Engineering a nanobody against a CENP-V/GFA domain protein

The starting design was a 117-residue nanobody that lay against its target, a CENP-V/GFA domain-containing protein from Gammaproteobacteria, using all three CDR loops and part of its framework. Every structure and change in binding described here was computed, not measured.

Target sequence: MADEIHGGCRCGGIRYKTTPTPIYQLLCYCTDCQTIGGSANYAAYGVPIETIILTKGKPHTFSIKADSGRTNSRRFCTDCGTQVWAQIDELGLASVNAFSLDDSTHFQPDSNHCSENAPDWARVDNELNERPRTAKTSH

Starting nanobody, numbered sequentially along the chain: EVQLVESGGGLVQPGGSLRLSCAASGGSISNLILGWFRQAPGKEREFVAAINVRKGVTAYADSVKGRFTISADNSKNTAYLQMNSLKPEDTAVYYCAKIEYEDADDWGQGTLVTVSS

The two are predicted to dock like this:
Amino acid sequence: MADEIHGGCRCGGIRYKTTPTPIYQLLCYCTDCQTIGGSANYAAYGVPIETIILTKGKPHTFSIKADSGRTNSRRFCTDCGTQVWAQIDELGLASVNAFSLDDSTHFQPDSNHCSENAPDWARVDNELNERPRTAKTSH
Amino acid sequence: EVQLVESGGGLVQPGGSLRLSCAASGGSISNLILGWFRQAPGKEREFVAAINVRKGVTAYADSVKGRFTISADNSKNTAYLQMNSLKPEDTAVYYCAKIEYEDADDWGQGTLVTVSS
Repeated sequence: MADEIHGGCRCGGIRYKTTPTPIYQLLCYCTDCQTIGGSANYAAYGVPIETIILTKGKPHTFSIKADSGRTNSRRFCTDCGTQVWAQIDELGLASVNAFSLDDSTHFQPDSNHCSENAPDWARVDNELNERPRTAKTSH
Repeated sequence: EVQLVESGGGLVQPGGSLRLSCAASGGSISNLILGWFRQAPGKEREFVAAINVRKGVTAYADSVKGRFTISADNSKNTAYLQMNSLKPEDTAVYYCAKIEYEDADDWGQGTLVTVSS
């Protein structure tokens, strides 16, 4: 079995590999994901940060400190704008942009996050489970 | 909301084994993603292992793959971390937490594992 899967940005300037065994696979409708991605949701393929290995290029990083005090760092290509993943260094976890994977069929979401923020025109798959909310608001 | 309590830490010789427990109360683990994290003195907390309890999917940090096994027992509402072939670099306080996408919550108080001769 393959011990790795591959991905990158649209222009090919950033390439990476990561694990085929994600911890989570979900669709996030939080407003940060909507604003940054320009879509109703973000397809999050969750993995430990250390499993993401750059094989070409160097993404730029944009960071925001959440209300929880954790830093959300989004990695993207400055040449084509593709966000390749978002990482939370304090947790050692990253949400790979599932559509930056070479083969997006690896992405099989089984849950939603912040689905109450979905626009009325966006159909949310109600057969997916909603992830339990933390005690603090996700931002 | 779930409360998580870690146990099973202790002093063990290199090459030895320990099993950590993460017992949950106030809610079921059956639909949770539970993670083990560790923090060695003077170091940042790092990811160790996670289990998506409903799906049975597991993930491991490269440093522990093949030596540690995460599991869950719904009937006992408890997750476990079986740690084999322990090394001095595994010495840390081990924490269990609920993983929520880009957040972890409901942290336990931690259990100390010391690997030393």

Binder F37, F47, I99 and W107 covered a hydrophobic patch formed by target P48, L91 and L93. Binder I33 rested against target I23, Y24 and R131, while binder R54 and D103 formed salt bridges with target D110 and R70, respectively. Each design was made from, and compared with, the best so far, called the template. Residues below belong to the binder unless assigned to the target.

The I33T/A50Y variant was predicted to bind far less strongly than the template. In CDR2, Y50 reached target L93 and hydrogen-bonded to the backbone of target L91, but in CDR1, T33 lost target Y24 and R131 and only grazed target I23. Losing that hydrophobic cover may have outweighed the gains.

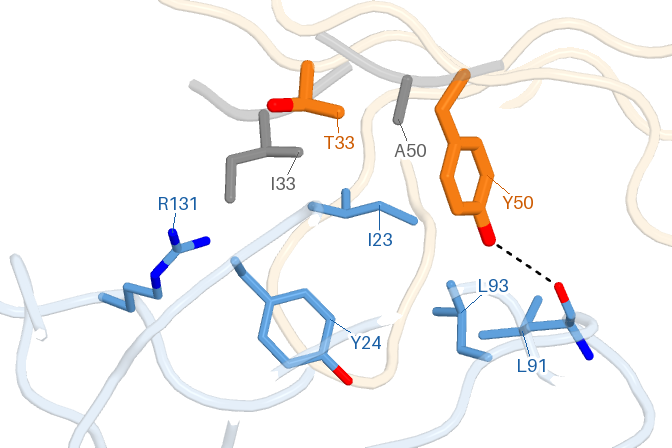
I33T and A50Y near target I23, Y24, L91, L93 and R131, with old side chains gray, new ones orange and target residues blue. Only one of the repeated predictions is pictured each time, with dashes for its possible hydrogen bonds; some don't hold up in repeat predictions, and the text doesn't count them.

For the I33F/K98W variant, predicted binding persisted about unchanged, and the template was kept. F33 remained against target Y24 and R131, and W98 in CDR3 lay along target P132, R133 and T134. The added aromatic surface brought no evident net benefit.

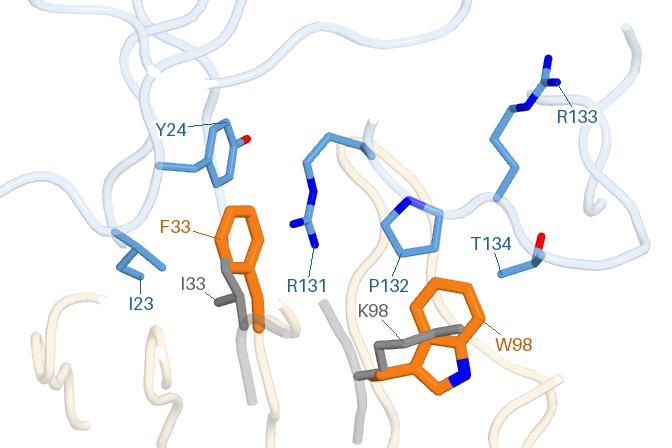
I33F and K98W with target I23, Y24 and R131 to T134.

Introducing I33Q and R54Y gave a large decline in predicted binding. Q33 exchanged nonpolar contacts for a hydrogen bond to target R131, while Y54 in CDR2 gave up the salt bridge to target D110 and found no lasting partner.

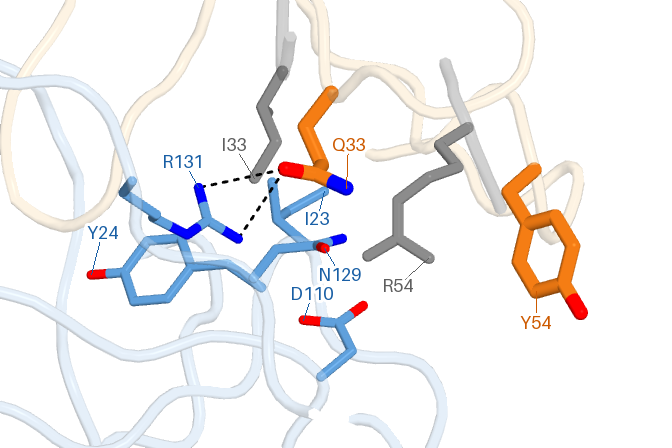
I33Q and R54Y with target I23, Y24, D110 and R131.

After I33F and N52Q, the binder was predicted to hold the target much more loosely than the template did. F33 kept the isoleucine's partners, and Q52 in CDR2 gained a hydrogen bond to target D110. Although D103 left target T134, the contacts did not explain so large a decline.

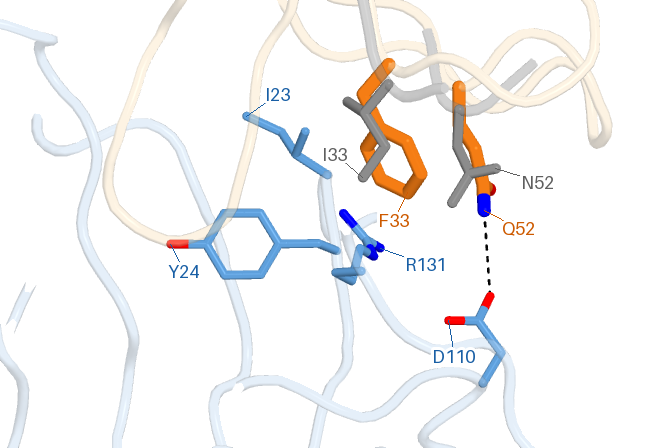
I33F and N52Q with target I23, Y24, D110 and R131.

The I33S/A59T variant was expected to bind far less strongly. S33 hydrogen-bonded to the backbone of target I23, and T59 in CDR2 to target T21. These polar links apparently could not replace the surface buried by isoleucine.

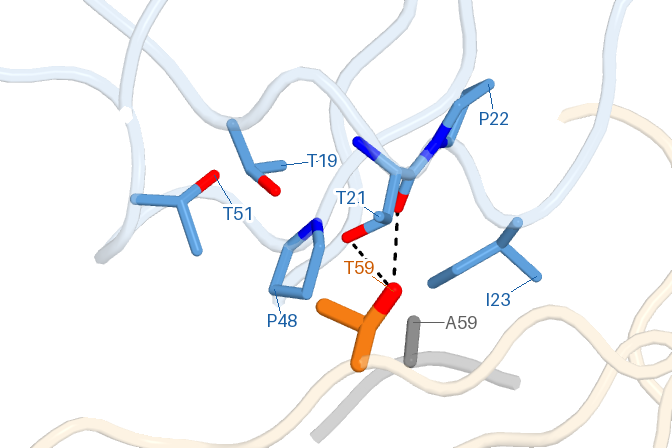
A59T with target T21, P22, I23 and P48.

For the Y101D/D103S variant, computed binding deteriorated. In CDR3, the ring of Y101 had nestled among target Y24, L26, C28, A44 and H113. Aspartate, poorly suited to such largely nonpolar surroundings, turned to target T134 instead, and S103 lost the salt bridge to target R70.

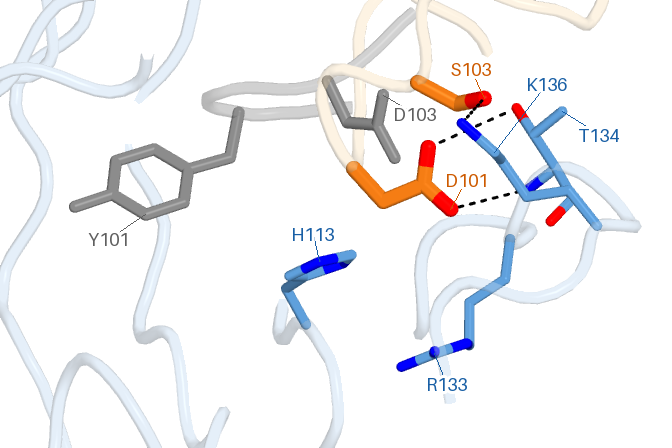
Y101D and D103S with target H113, R133, T134 and K136, the old binder superimposed on the new pose.

Introducing K98Y and E102N gave an improvement in predicted binding, and this design became the template. Where K98 had only brushed target R133, Y98 lay against target P132 and T134 and hydrogen-bonded to the proline's backbone. N102 kept the hydrogen bond to target N72 and added others to target Y24 and A86. A neutral amide may suit the neighborhood of target I88 and L93 better than a charge, but neither mutation was tested alone.

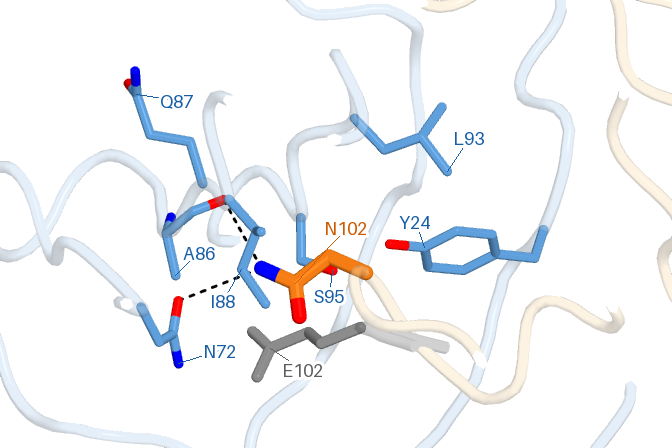
E102N with target Y24, N72, A86, I88 and L93.

After N52M and D103G, the binder was expected to hold on far more loosely than the new template. N52 had hydrogen-bonded to the backbone of target I23, and D103 had engaged target S68 and R70. Neither replacement offers those polar side-chain interactions, but the variant could not be placed reliably, so its contacts remained unknown.

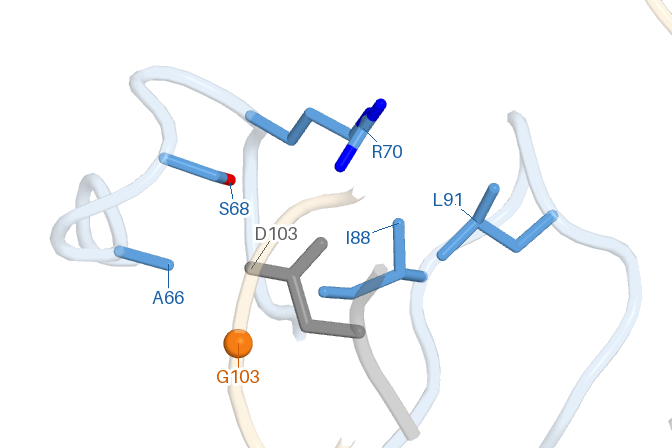
D103G with target S68, R70, I88 and L91, the variant superimposed on the template's pose.

The K55R/E100V variant was predicted to bind less strongly. R55 in CDR2 preserved the salt bridge to target D110, whereas V100 in CDR3 lost the glutamate's hydrogen bonds to target H113, T134 and T137. That lost network seemed the likelier cause.

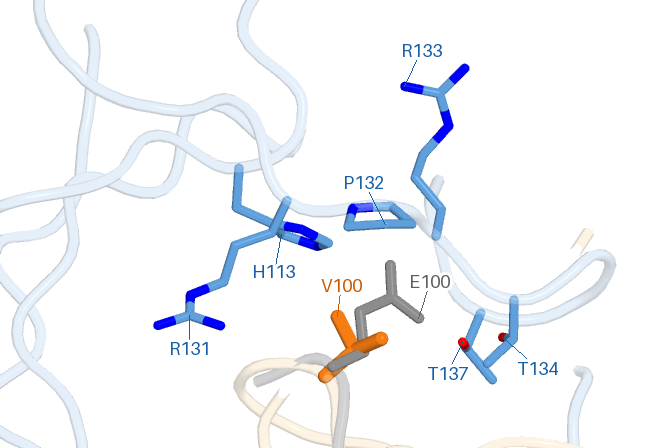
E100V with target H113, R133, T134 and T137.

For the L32G/D103S variant, predicted binding weakened. Glycine removed the CDR1 side chain that had leaned on target P132. Serine, shorter than aspartate and uncharged, only skimmed target S68 and R70, leaving neither the hydrogen bond nor the salt bridge.

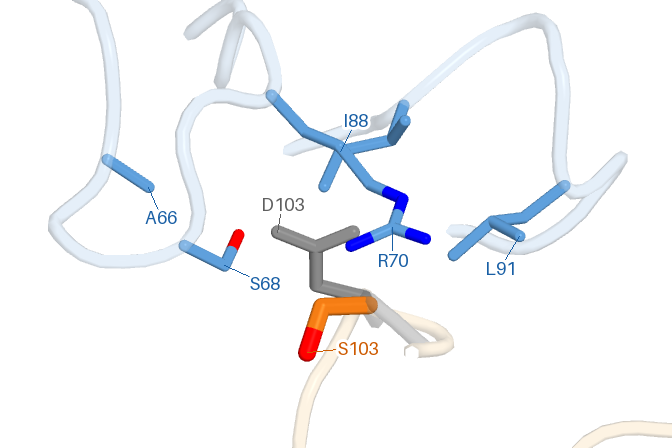
D103S with target S68, R70, I88 and L91.

Introducing R54Y and Y101M improved predicted binding, and both mutations joined the template. Y54 traded the salt bridge for contact with target D110 and R131, still hydrogen-bonding to the aspartate. Flexible, nonpolar M101 settled among target Y24, L26, C28 and Y42. Their separate contributions were unknown. R54Y had found no partner when paired with I33Q, suggesting that its fit depended on the surrounding residues.

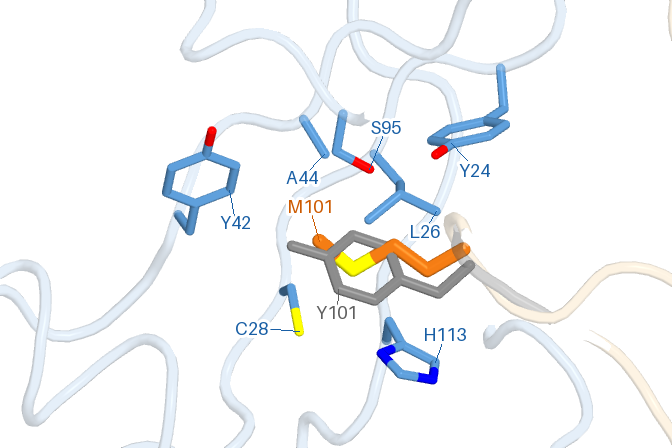
Y101M with target Y24, L26, C28, Y42 and A44.

After Y54G and E100D, the modelled binder held on much more loosely than this template. G54 abandoned target D110 and R131. D100 kept its charge but lost hydrogen bonds to the side chains of target H113 and T134, plausibly because aspartate is one methylene shorter.

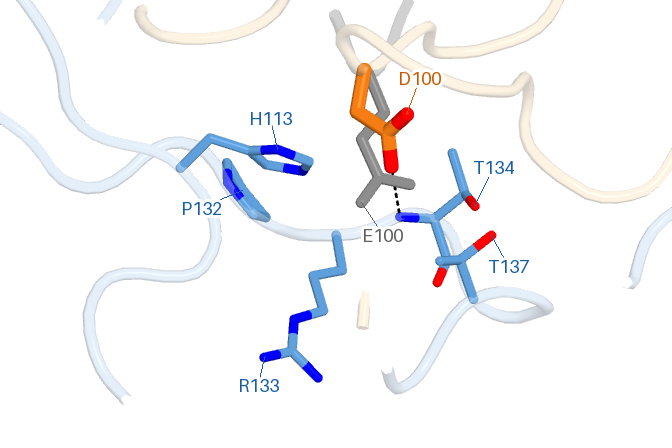
E100D with target H113, R133 and T134.

The L32G/I33T variant was computed to bind far less strongly. G32 scarcely reached target P132, and T33 left target Y24 to hydrogen-bond with target I23 and R131, while N31 lost its bonds to that arginine. New polar contacts again seemed a poor exchange for hydrophobic bulk in CDR1.

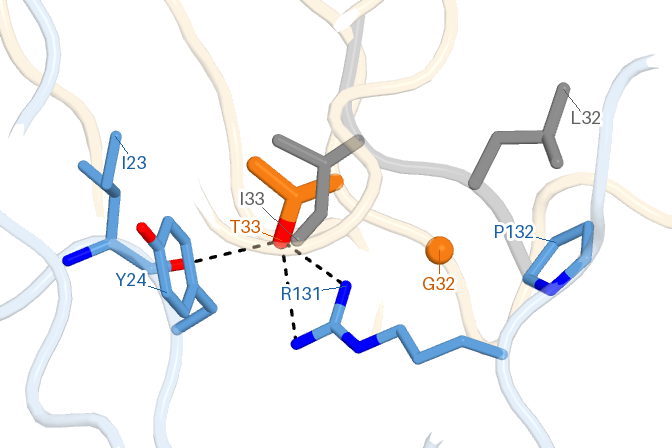
L32G and I33T with target I23, Y24, R131 and P132.

For the I33P/D103V variant, modelled binding deteriorated sharply. P33 touched target I23 instead of Y24, and its constrained backbone may have disturbed the loop, since N31 let go of target R131. Nonpolar V103 could not maintain the bonds to target S68 and R70.

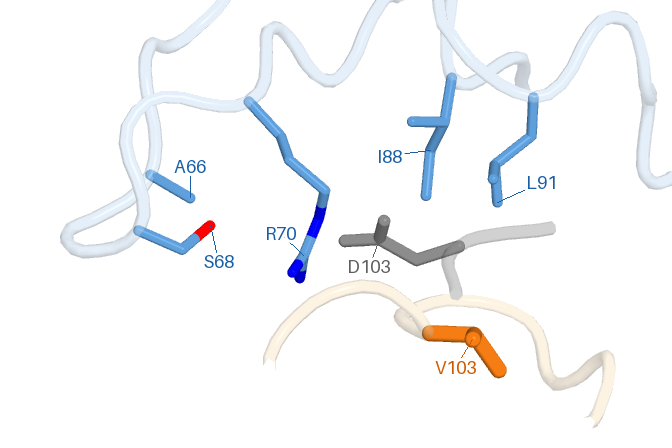
D103V with target S68, R70, I88 and L91.

Introducing N31V and I33N brought a steep decline in predicted binding. V31 met target N129 but kept only its backbone hydrogen bond to target R131. Polar N33 made just glancing contact with target Y24, and Y54 lost its hydrogen bond to target D110, suggesting that the disturbance spread to CDR2.

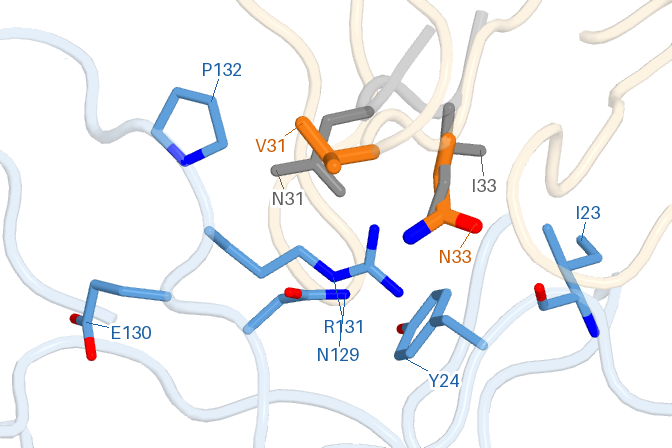
N31V and I33N with target I23, Y24, N129 and R131.

The best design overall carried R54Y, K98Y, Y101M and E102N. It was predicted to bind far better than the starting nanobody, with a confidently modelled interface.

Final sequence: EVQLVESGGGLVQPGGSLRLSCAASGGSISNLILGWFRQAPGKEREFVAAINVYKGVTAYADSVKGRFTISADNSKNTAYLQMNSLKPEDTAVYYCAYIEMNDADDWGQGTLVTVSS

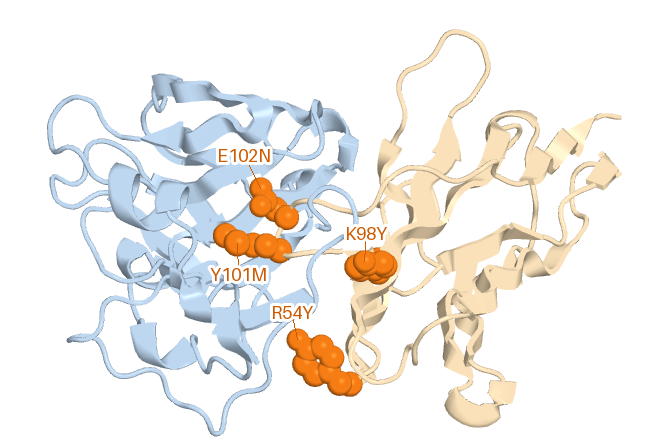
The final complex, with the target pale blue, the binder pale orange and the mutated side chains as orange spheres.

The predictions favored a CDR3 combining nonpolar contact with well-placed polar groups: tyrosine at 98 along target R133 and T134, methionine at 101 against target Y24, L26, C28 and Y42, and asparagine at 102 beside target N72. They also favored the reach of glutamate at 100, toward target H113 and T134, and aspartate at 103, facing target S68 and R70. Elsewhere, the preferred interface had N31 and Y54 at target R131, N52 at target I23, and hydrophobic L32 and I33 at target P132 and Y24. The framework aromatics over target L91 and L93 were never varied.

Because mutations always came in pairs, these preferences remain inferences. The predictions argued most consistently against polar residues or proline at 33 and against removing the carboxylate at 103. They also disfavored designs with glycine at 32 or 54, a longer side chain at 52, a shorter one at 100, or aspartate at 101.